User: The target is ATP synthase subunit delta from Micrococcales, possibly just one domain of it.

Target sequence: MRANSQSSTDAARERFEPVLRAAGESADALGTELFAVVDVLDSSAGLRRALTDPSREGQDKAQVMTDVFGGKVSSDSEDLLAGLARARWSTDRDIADAIEVLGTDAVLASAEAAGTLLDVETQIFSVIRLLAANRELRLALSDKSRSIEDRAGLLENVAGGRVASQTGLLLQRALGNRRAPTLTAGLVRLNEAAAARRQQLVATVTAAVPLNQGQRDRLSDILHRAYGRGVQLNVAVDPNVVGGVRIQIGDEVVDATTLSRLDEARRRLAG

Starting nanobody, numbered sequentially along the chain: EVQLVESGGGLVQAGGSLRLSCVASGIDIRDDLLAWYRQPPGNERDWVATILGERLEYADSVKGRFTVSRDNAKNTLYLQMNSLEPEDTATYYCWDFNYDIWGQGTLVTVSS

Structure prediction before any mutation:
Amino acid sequence: MRANSQSSTDAARERFEPVLRAAGESADALGTELFAVVDVLDSSAGLRRALTDPSREGQDKAQVMTDVFGGKVSSDSEDLLAGLARARWSTDRDIADAIEVLGTDAVLASAEAAGTLLDVETQIFSVIRLLAANRELRLALSDKSRSIEDRAGLLENVAGGRVASQTGLLLQRALGNRRAPTLTAGLVRLNEAAAARRQQLVATVTAAVPLNQGQRDRLSDILHRAYGRGVQLNVAVDPNVVGGVRIQIGDEVVDATTLSRLDEARRRLAG
Amino acid sequence: EVQLVESGGGLVQAGGSLRLSCVASGIDIRDDLLAWYRQPPGNERDWVATILGERLEYADSVKGRFTVSRDNAKNTLYLQMNSLEPEDTATYYCWDFNYDIWGQGTLVTVSS
């Protein structure tokens, strides 16, 4: 994906994360909606061109997105899609690829909230290994006389018969929508996305007012350097936070709020 | 009024040392995320060093030569710069993340 499209995708992923966390286990429903949008875009080059034309105003492209999908997906999906239409894209296919990435993020966020993210990673990896070792399985999955549902069921059975619901969704998606050169390559990308999400640190930042983009960018860079891995910012606005900011990363807290200092003094006096 | 004021810049020969100060007024910088940035002539502002809780982080170009510290009693952030090189010539700024404020900068010139 070229630099403009990668930047737009990364910005959208960052903005979508709070929405995914608020949705919790139900974030997979957002993923299903976004996959359906990708299917529509894949079938209409005219629509993709209308949404990515650099000579059109971003607001006009956002209106096209709302006209086509408004009322047919959730308001969270509508807002995300409108924002993607305002962004810059190097090719018309890149907007569809970005939405596929965001749909995958939503399914993985659902697994994270459900406590099944490691299961999803492990189950996809098991399928990858079985595909590498089993020619008959690869031939059965290439048999176009079998429905996508039948082929996904076969993969679920070889993964141990009982998979996390998010695994089932991703397997069915990989079979039904080939965005990678091979099925195995597609599954490797999904396995890597699950692993990356599990290993990413979450920084919860509580502030009295919203952080501006400059603060968010600089903080993300500083935290990445300090902790040596990617850091997902989760910004919460709490008007009761007086004179400061609280940052929690794992078990570590950086806290400059007046309330925290009072709580610390109260604990010491209580002894 | 809320402000950060840098001082301690000046002209120094290569191999020399300087200590920059950033004095905060109108706010308490205790436990804040604080950083030093620098802007070489004709270039963009580059990150130099950060205090994050008990962690100190440095850009690779200054690691081992620069030390960041904070004096809470004086409400002051410091940057001790040793073994200065001509490439360290820049205007140095302090930044407080918690309030998103910058100082006006102090110029450091390192001569050959």

All structures and binding effects here are computed by a model rather than measured. What does p.Asp100Gly do in the nanobody?

Model: Asp100 is in CDR3 and has no assignable contacts, because the starting design cannot be placed reliably on the target. The mutant is predicted to bind more weakly. Its placement is also uncertain, so no contact explains the loss, and the starting design remains the incumbent.

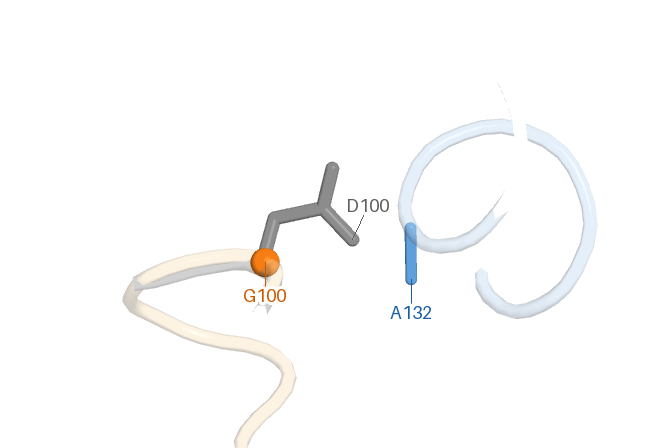
The p.Asp100Gly site with target Ala132, showing the old side chain in gray, the new residue in orange and the target in blue. These views use one predicted model apiece and draw its polar contacts as dashes; the text counts only contacts that most of the models share.

User: What about p.Leu52Pro?

Model: Leu52, in CDR2, has no dependable partners in the starting design. With proline there, the nanobody is expected to be a weaker binder and still has no settled position. Proline may restrict the loop unfavorably, though that is only an inference from general chemistry.

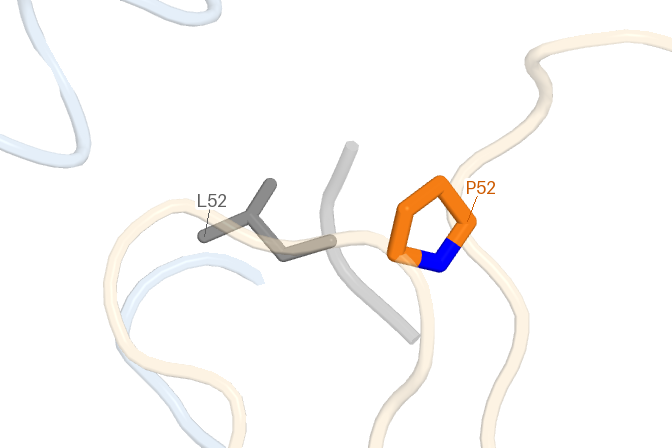
The p.Leu52Pro site, with no target residue near enough to draw.

User: And p.Arg55Asn?

Model: This shortens a CDR2 side chain whose contacts are unknown and removes its positive charge. The mutant is predicted to bind more weakly than the incumbent. Neither docks convincingly, so the cause stays open.

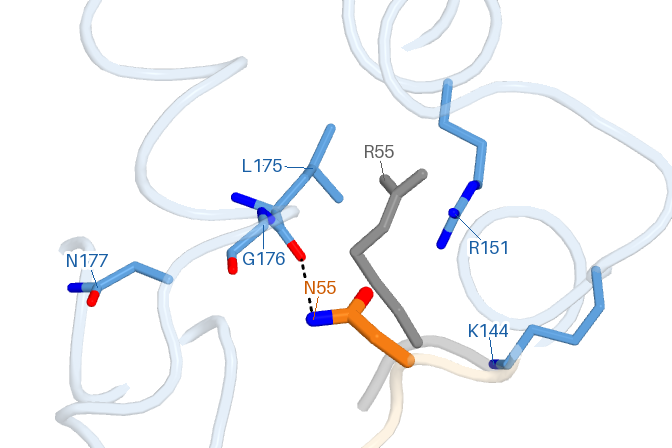
The p.Arg55Asn site with target Lys144, Arg151, Leu175, Gly176 and Asn177.

User: How does p.Leu52Phe fare?

Model: Leu52, still without defined partners, gives way to a larger aromatic residue. The result is expected to be a weaker binder. Its position is too uncertain to show what the ring meets, and leucine stays.

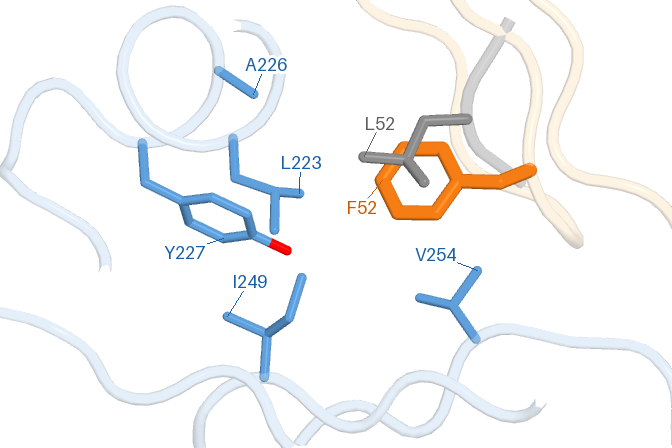
The p.Leu52Phe site with target Leu223, Ala226, Tyr227, Ile249 and Val254.

User: What happens with p.Phe97Tyr?

Model: The replacement adds a hydroxyl to a CDR3 ring whose surroundings are unresolved. This mutant is predicted to bind more weakly. Burying a hydroxyl without a partner can be costly, but there is no trustworthy complex to check that idea against.

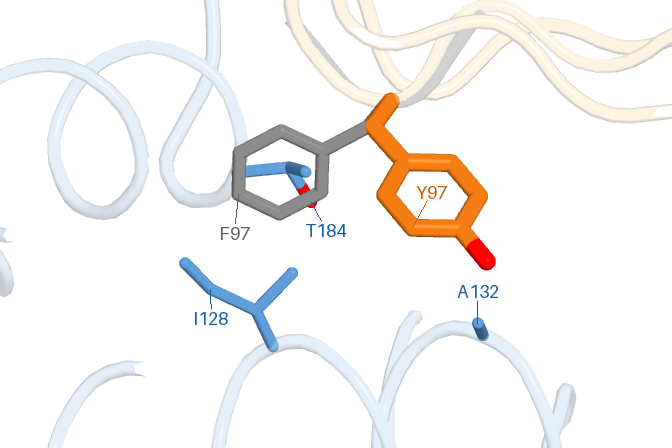
The p.Phe97Tyr site with target Ile128, Ala132 and Thr184.

User: And p.Trp95Asp?

Model: Trp95, also in CDR3 and without assigned contacts, becomes small and acidic. The mutant is expected to be a weaker binder than the starting design. Losing a broad packing surface could matter, although the docking is too doubtful to confirm it.

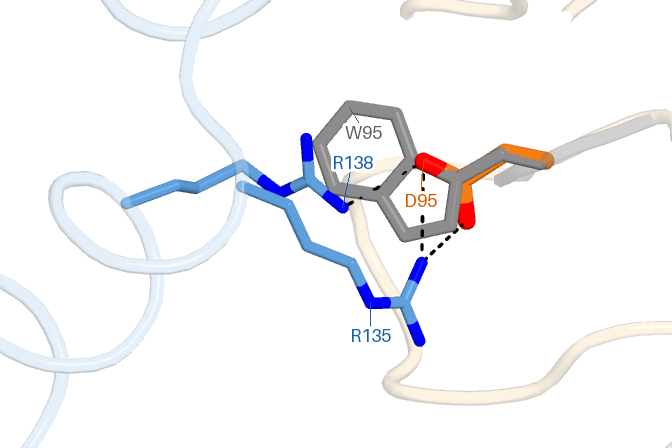
The p.Trp95Asp site with target Arg135 and Arg138.

User: What does p.Asp31Asn do?

Model: Asp31, in CDR1, has no reliable contacts either, and asparagine keeps its size while removing its charge. The mutant is predicted to bind far more tightly and becomes the incumbent. The nanobody now adopts a well-defined position, with its Asn31 resting against Ala256 in a target loop. A neutral amide may be easier to accommodate there than a carboxylate, particularly with target Asp255 nearby, but this modest contact does not fully explain so large a gain.

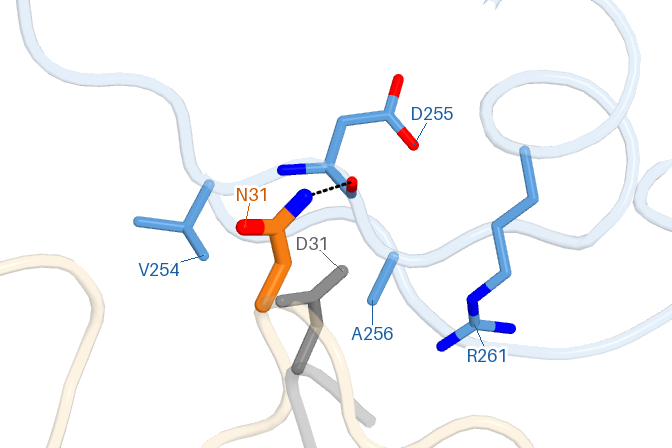
The p.Asp31Asn site with target Val254, Asp255, Ala256 and Arg261.

User: With Asn31 carried forward, what about p.Ala35Ser?

Model: Ala35, in CDR1, only grazes Ile222 on a target helix. The mutant is predicted to bind about as tightly as the incumbent. Serine brushes the same residue, suggesting that either small side chain fits and the hydroxyl adds little. Alanine is retained.

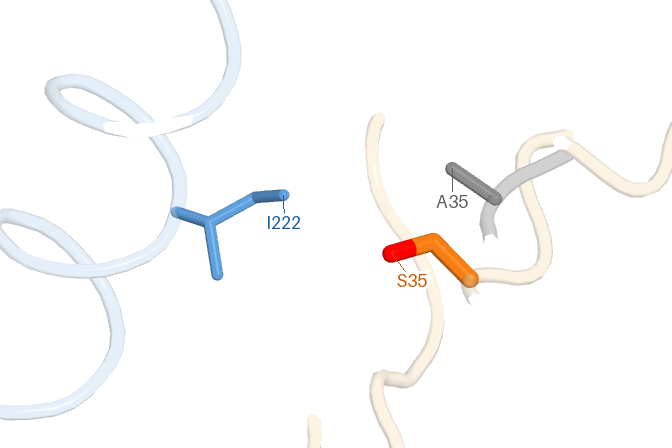
The p.Ala35Ser site with target Ile222.

User: How about p.Asp32Phe?

Model: Asp32 of CDR1 makes glancing contact with target Ala256. The mutant is expected to be a comparable binder, and it is not adopted. The new ring lies against Gly243 in a target loop, but that packing apparently offers no net advantage. A new contact need not mean a better interface.

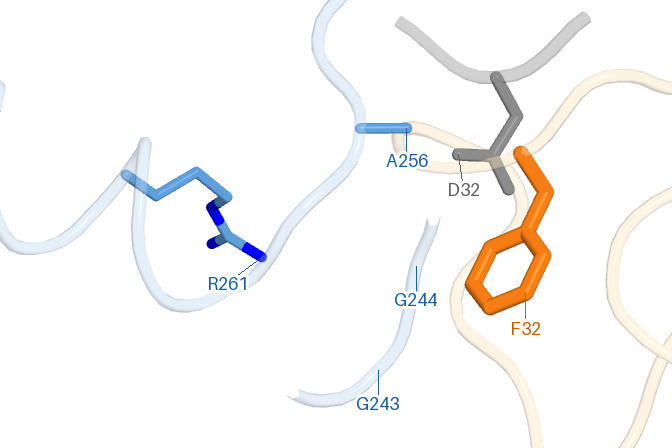
The p.Asp32Phe site with target Gly243, Gly244, Ala256 and Arg261.

User: What comes of p.Asn98Thr?

Model: Asn98, in CDR3, sits against Val245 on a target strand. Predicted binding is essentially unchanged, so the incumbent stands. Threonine skims target Gln215, Gly244, Val245 and Ala256, while binder Arg55 picks up packing against target Glu252. The looser local fit and the added contact may roughly cancel.

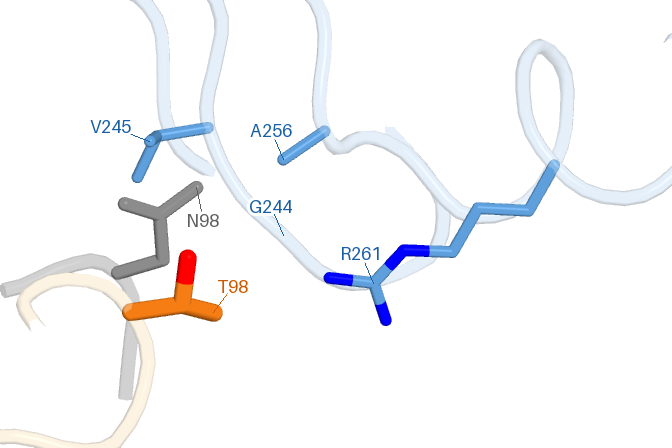
The p.Asn98Thr site with target Gly244, Val245, Ala256 and Arg261.

User: And p.Arg30Gly?

Model: Arg30, in CDR1, forms a backbone hydrogen bond to target Arg261. The mutant is expected to be neither a stronger nor a weaker binder to any real degree. Glycine keeps only a faint contact with Arg261, which suggests that the bond and the long side chain are dispensable. The replacement is not carried forward.

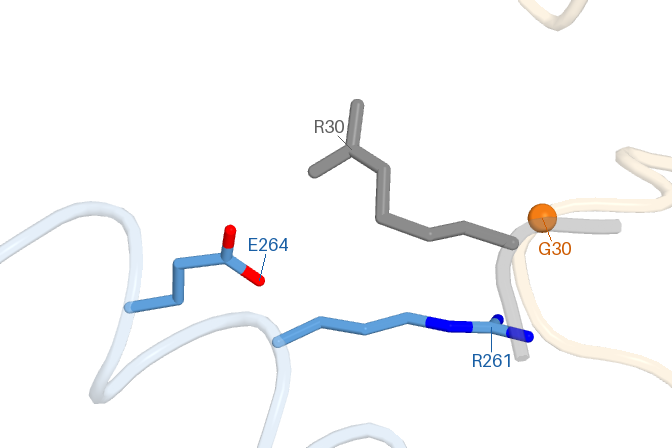
The p.Arg30Gly site with target Arg261 and Glu264.

User: What is the effect of p.Phe97Glu?

Model: In the incumbent, Phe97 of CDR3 nestles among target Leu211, Gln215, Leu219 and Ile247, with a backbone hydrogen bond to Gln215. The mutant is predicted to bind far more weakly and is dropped. It no longer has a dependable position on the target. The likely reason is that this largely hydrophobic patch suits a nonpolar ring, whereas glutamate fills it poorly and brings a charge that is costly to bury. The earlier tyrosine result is consistent with a dislike of polarity here, though it comes from the starting design.

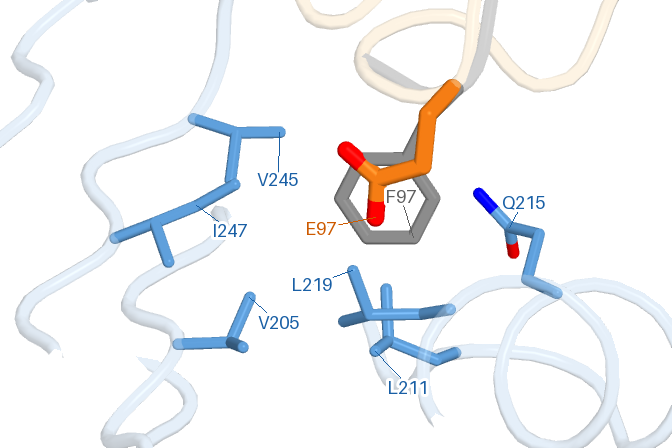
The p.Phe97Glu site with target Leu211, Gln215, Leu219, Val245 and Ile247.

User: How does p.Asp100Ser compare?

Model: Binder Asp100 now hydrogen-bonds to target Asn212, leans on Gln215 and forms a salt bridge with Arg218. The serine mutant is expected to be a much weaker binder, so aspartate stays. The model can no longer place the nanobody reliably. Serine can hydrogen-bond, but it is shorter and cannot pair charges with arginine, so the carboxylate is probably what matters. Glycine, tried earlier, lacks it too.

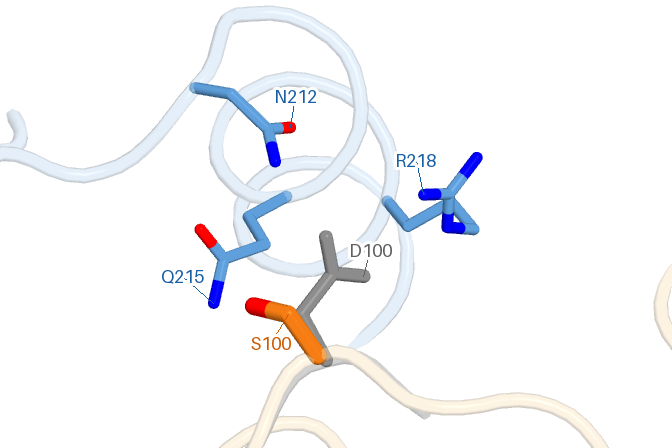
The p.Asp100Ser site with target Asn212, Gln215 and Arg218.

User: What about p.Arg55Trp?

Model: Arg55, in CDR2, hydrogen-bonds to the backbone of target Ala226 and both packs against and hydrogen-bonds to Tyr227. The mutant is expected to be a much stronger binder and takes over as the incumbent. Trp55 still hydrogen-bonds to Tyr227 and now lies against target Leu223 and Val254, spanning a helix and a strand.

The whole nanobody shifts as well. Its Asn31 gains packing with target Gly243, its Leu52 meets target Val245, and its framework Asp46 forms a salt bridge with target Arg225. Packing is lost between binder Thr50 and target Ile222, and between binder Asn98 and target Val245. Tryptophan plausibly suits the site by combining a broad hydrophobic face with a hydrogen-bond donor, at a reach that asparagine lacks. The rearranged contacts may also contribute.

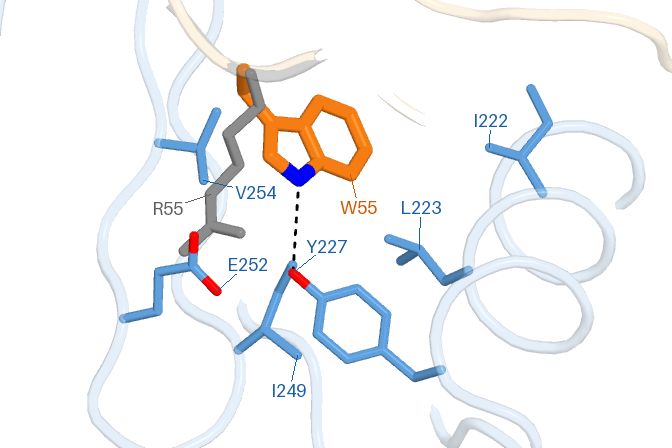
The p.Arg55Trp site with target Ile222, Leu223, Tyr227, Ile249, Glu252 and Val254.

User: With Asn31 and Trp55 in place, what does p.Leu52Tyr do?

Model: Leu52 of CDR2 is now tucked against target Val245, Val254, Asp255 and Ala256. With tyrosine, the nanobody is predicted to bind far more weakly, and the incumbent is kept. No reliable complex emerges. A rigid, longer side chain with a polar tip probably fits this compact, mostly nonpolar surface poorly, in line with the earlier result for phenylalanine.

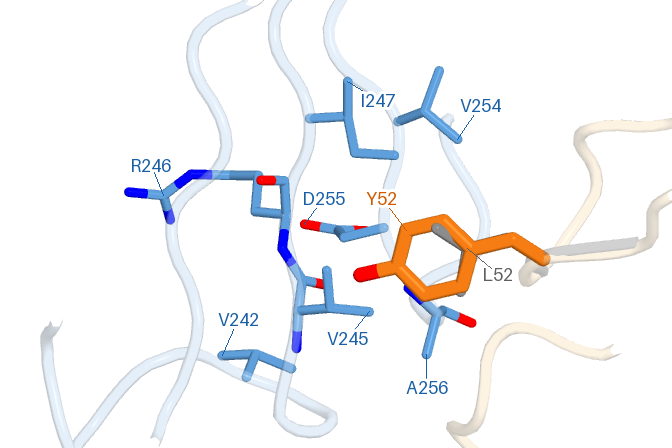
The p.Leu52Tyr site with target Val245, Ile247, Val254, Asp255 and Ala256.

User: And p.Trp55Ile?

Model: Binder Trp55 contacts target Leu223 and Val254 and hydrogen-bonds to Tyr227. The isoleucine mutant is expected to be a far weaker binder and is set aside. Its placement becomes uncertain. Hydrophobicity alone seems insufficient here, since isoleucine has neither the reach and flat surface of the indole ring nor its hydrogen-bond donor.

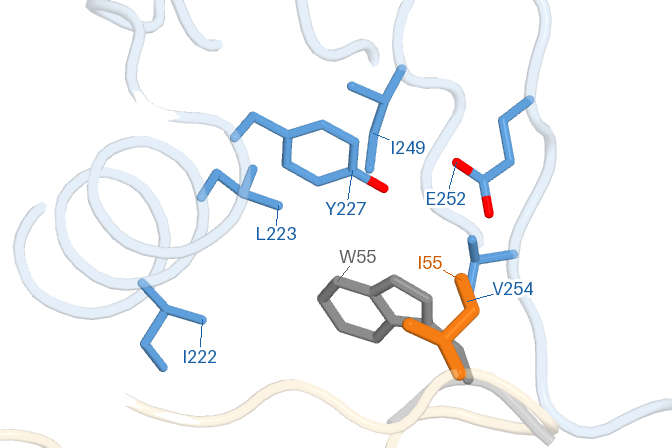
The p.Trp55Ile site with target Ile222, Leu223, Tyr227, Ile249, Glu252 and Val254.

User: What happens with p.Leu52Val?

Model: This shortens the CDR2 side chain that covers target Val245, Val254, Asp255 and Ala256. The mutant is predicted to bind more weakly, so leucine remains. Of those partners, valine keeps only Val254. Binder Trp55 gains packing against target Ile222, Ala226 and Tyr227, but binder Asn98 loses its hydrogen bond to the backbone of target Gly243. Valine appears too short to fill the site. Together with proline, phenylalanine and tyrosine, it points to a preference for leucine's size and shape.

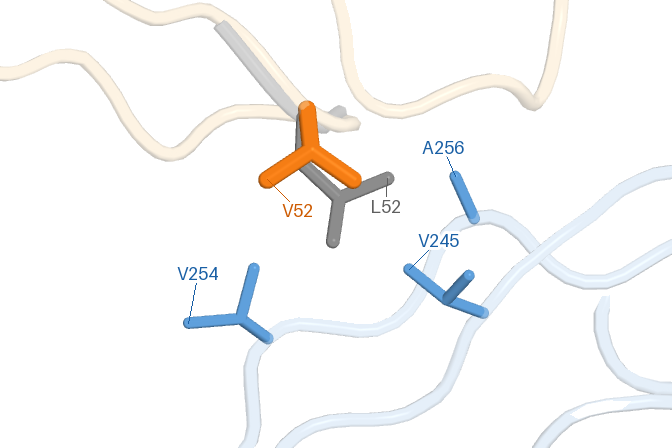
The p.Leu52Val site with target Val245, Val254 and Ala256.

User: Which design comes out best overall?

Model: The best is p.Asp31Asn/p.Arg55Trp. It is predicted to bind far more tightly than the starting nanobody, and its interface is modelled with confidence.

Its sequence is: EVQLVESGGGLVQAGGSLRLSCVASGIDIRNDLLAWYRQPPGNERDWVATILGEWLEYADSVKGRFTVSRDNAKNTLYLQMNSLEPEDTATYYCWDFNYDIWGQGTLVTVSS

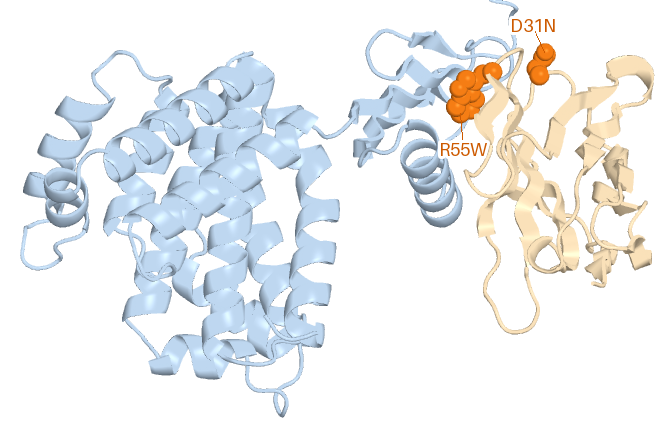
The whole final complex, with the target in pale blue, the binder in pale orange and the side chains from p.Asp31Asn/p.Arg55Trp as orange spheres.

User: What does this target want from a binder?

Model: The predictions favor well-fitted hydrophobic side chains across the target's helix from Gln215 to Tyr227 and the neighboring strands, supported by specific polar contacts. In CDR3, that means a nonpolar ring at position 97, against target Leu211, Gln215, Leu219 and Val245, and a carboxylate at 100 for target Arg218 and Asn212. In CDR2, they favor leucine at 52, against target Val245 and Val254 through Ala256, and tryptophan at 55, reaching target Leu223 and Val254 while hydrogen-bonding to Tyr227. In CDR1, neutral asparagine is preferred to aspartate at 31, beside target Gly243 and Ala256.

Around these, binder Tyr37, Trp95 and Trp102 gather on target Arg218, while binder Asp46 and Trp47 engage target Arg225, although no replacement tests them in a well-defined complex. The replacements tried at binder positions 30, 32, 35 and 98 make little predicted difference, at least before Trp55 is introduced.

The predictions argue against adding charge or polarity at 97, removing the acid at 100, restoring the acid at 31, using a short side chain at 55, or exchanging leucine at 52 for an aromatic, a shorter side chain or proline.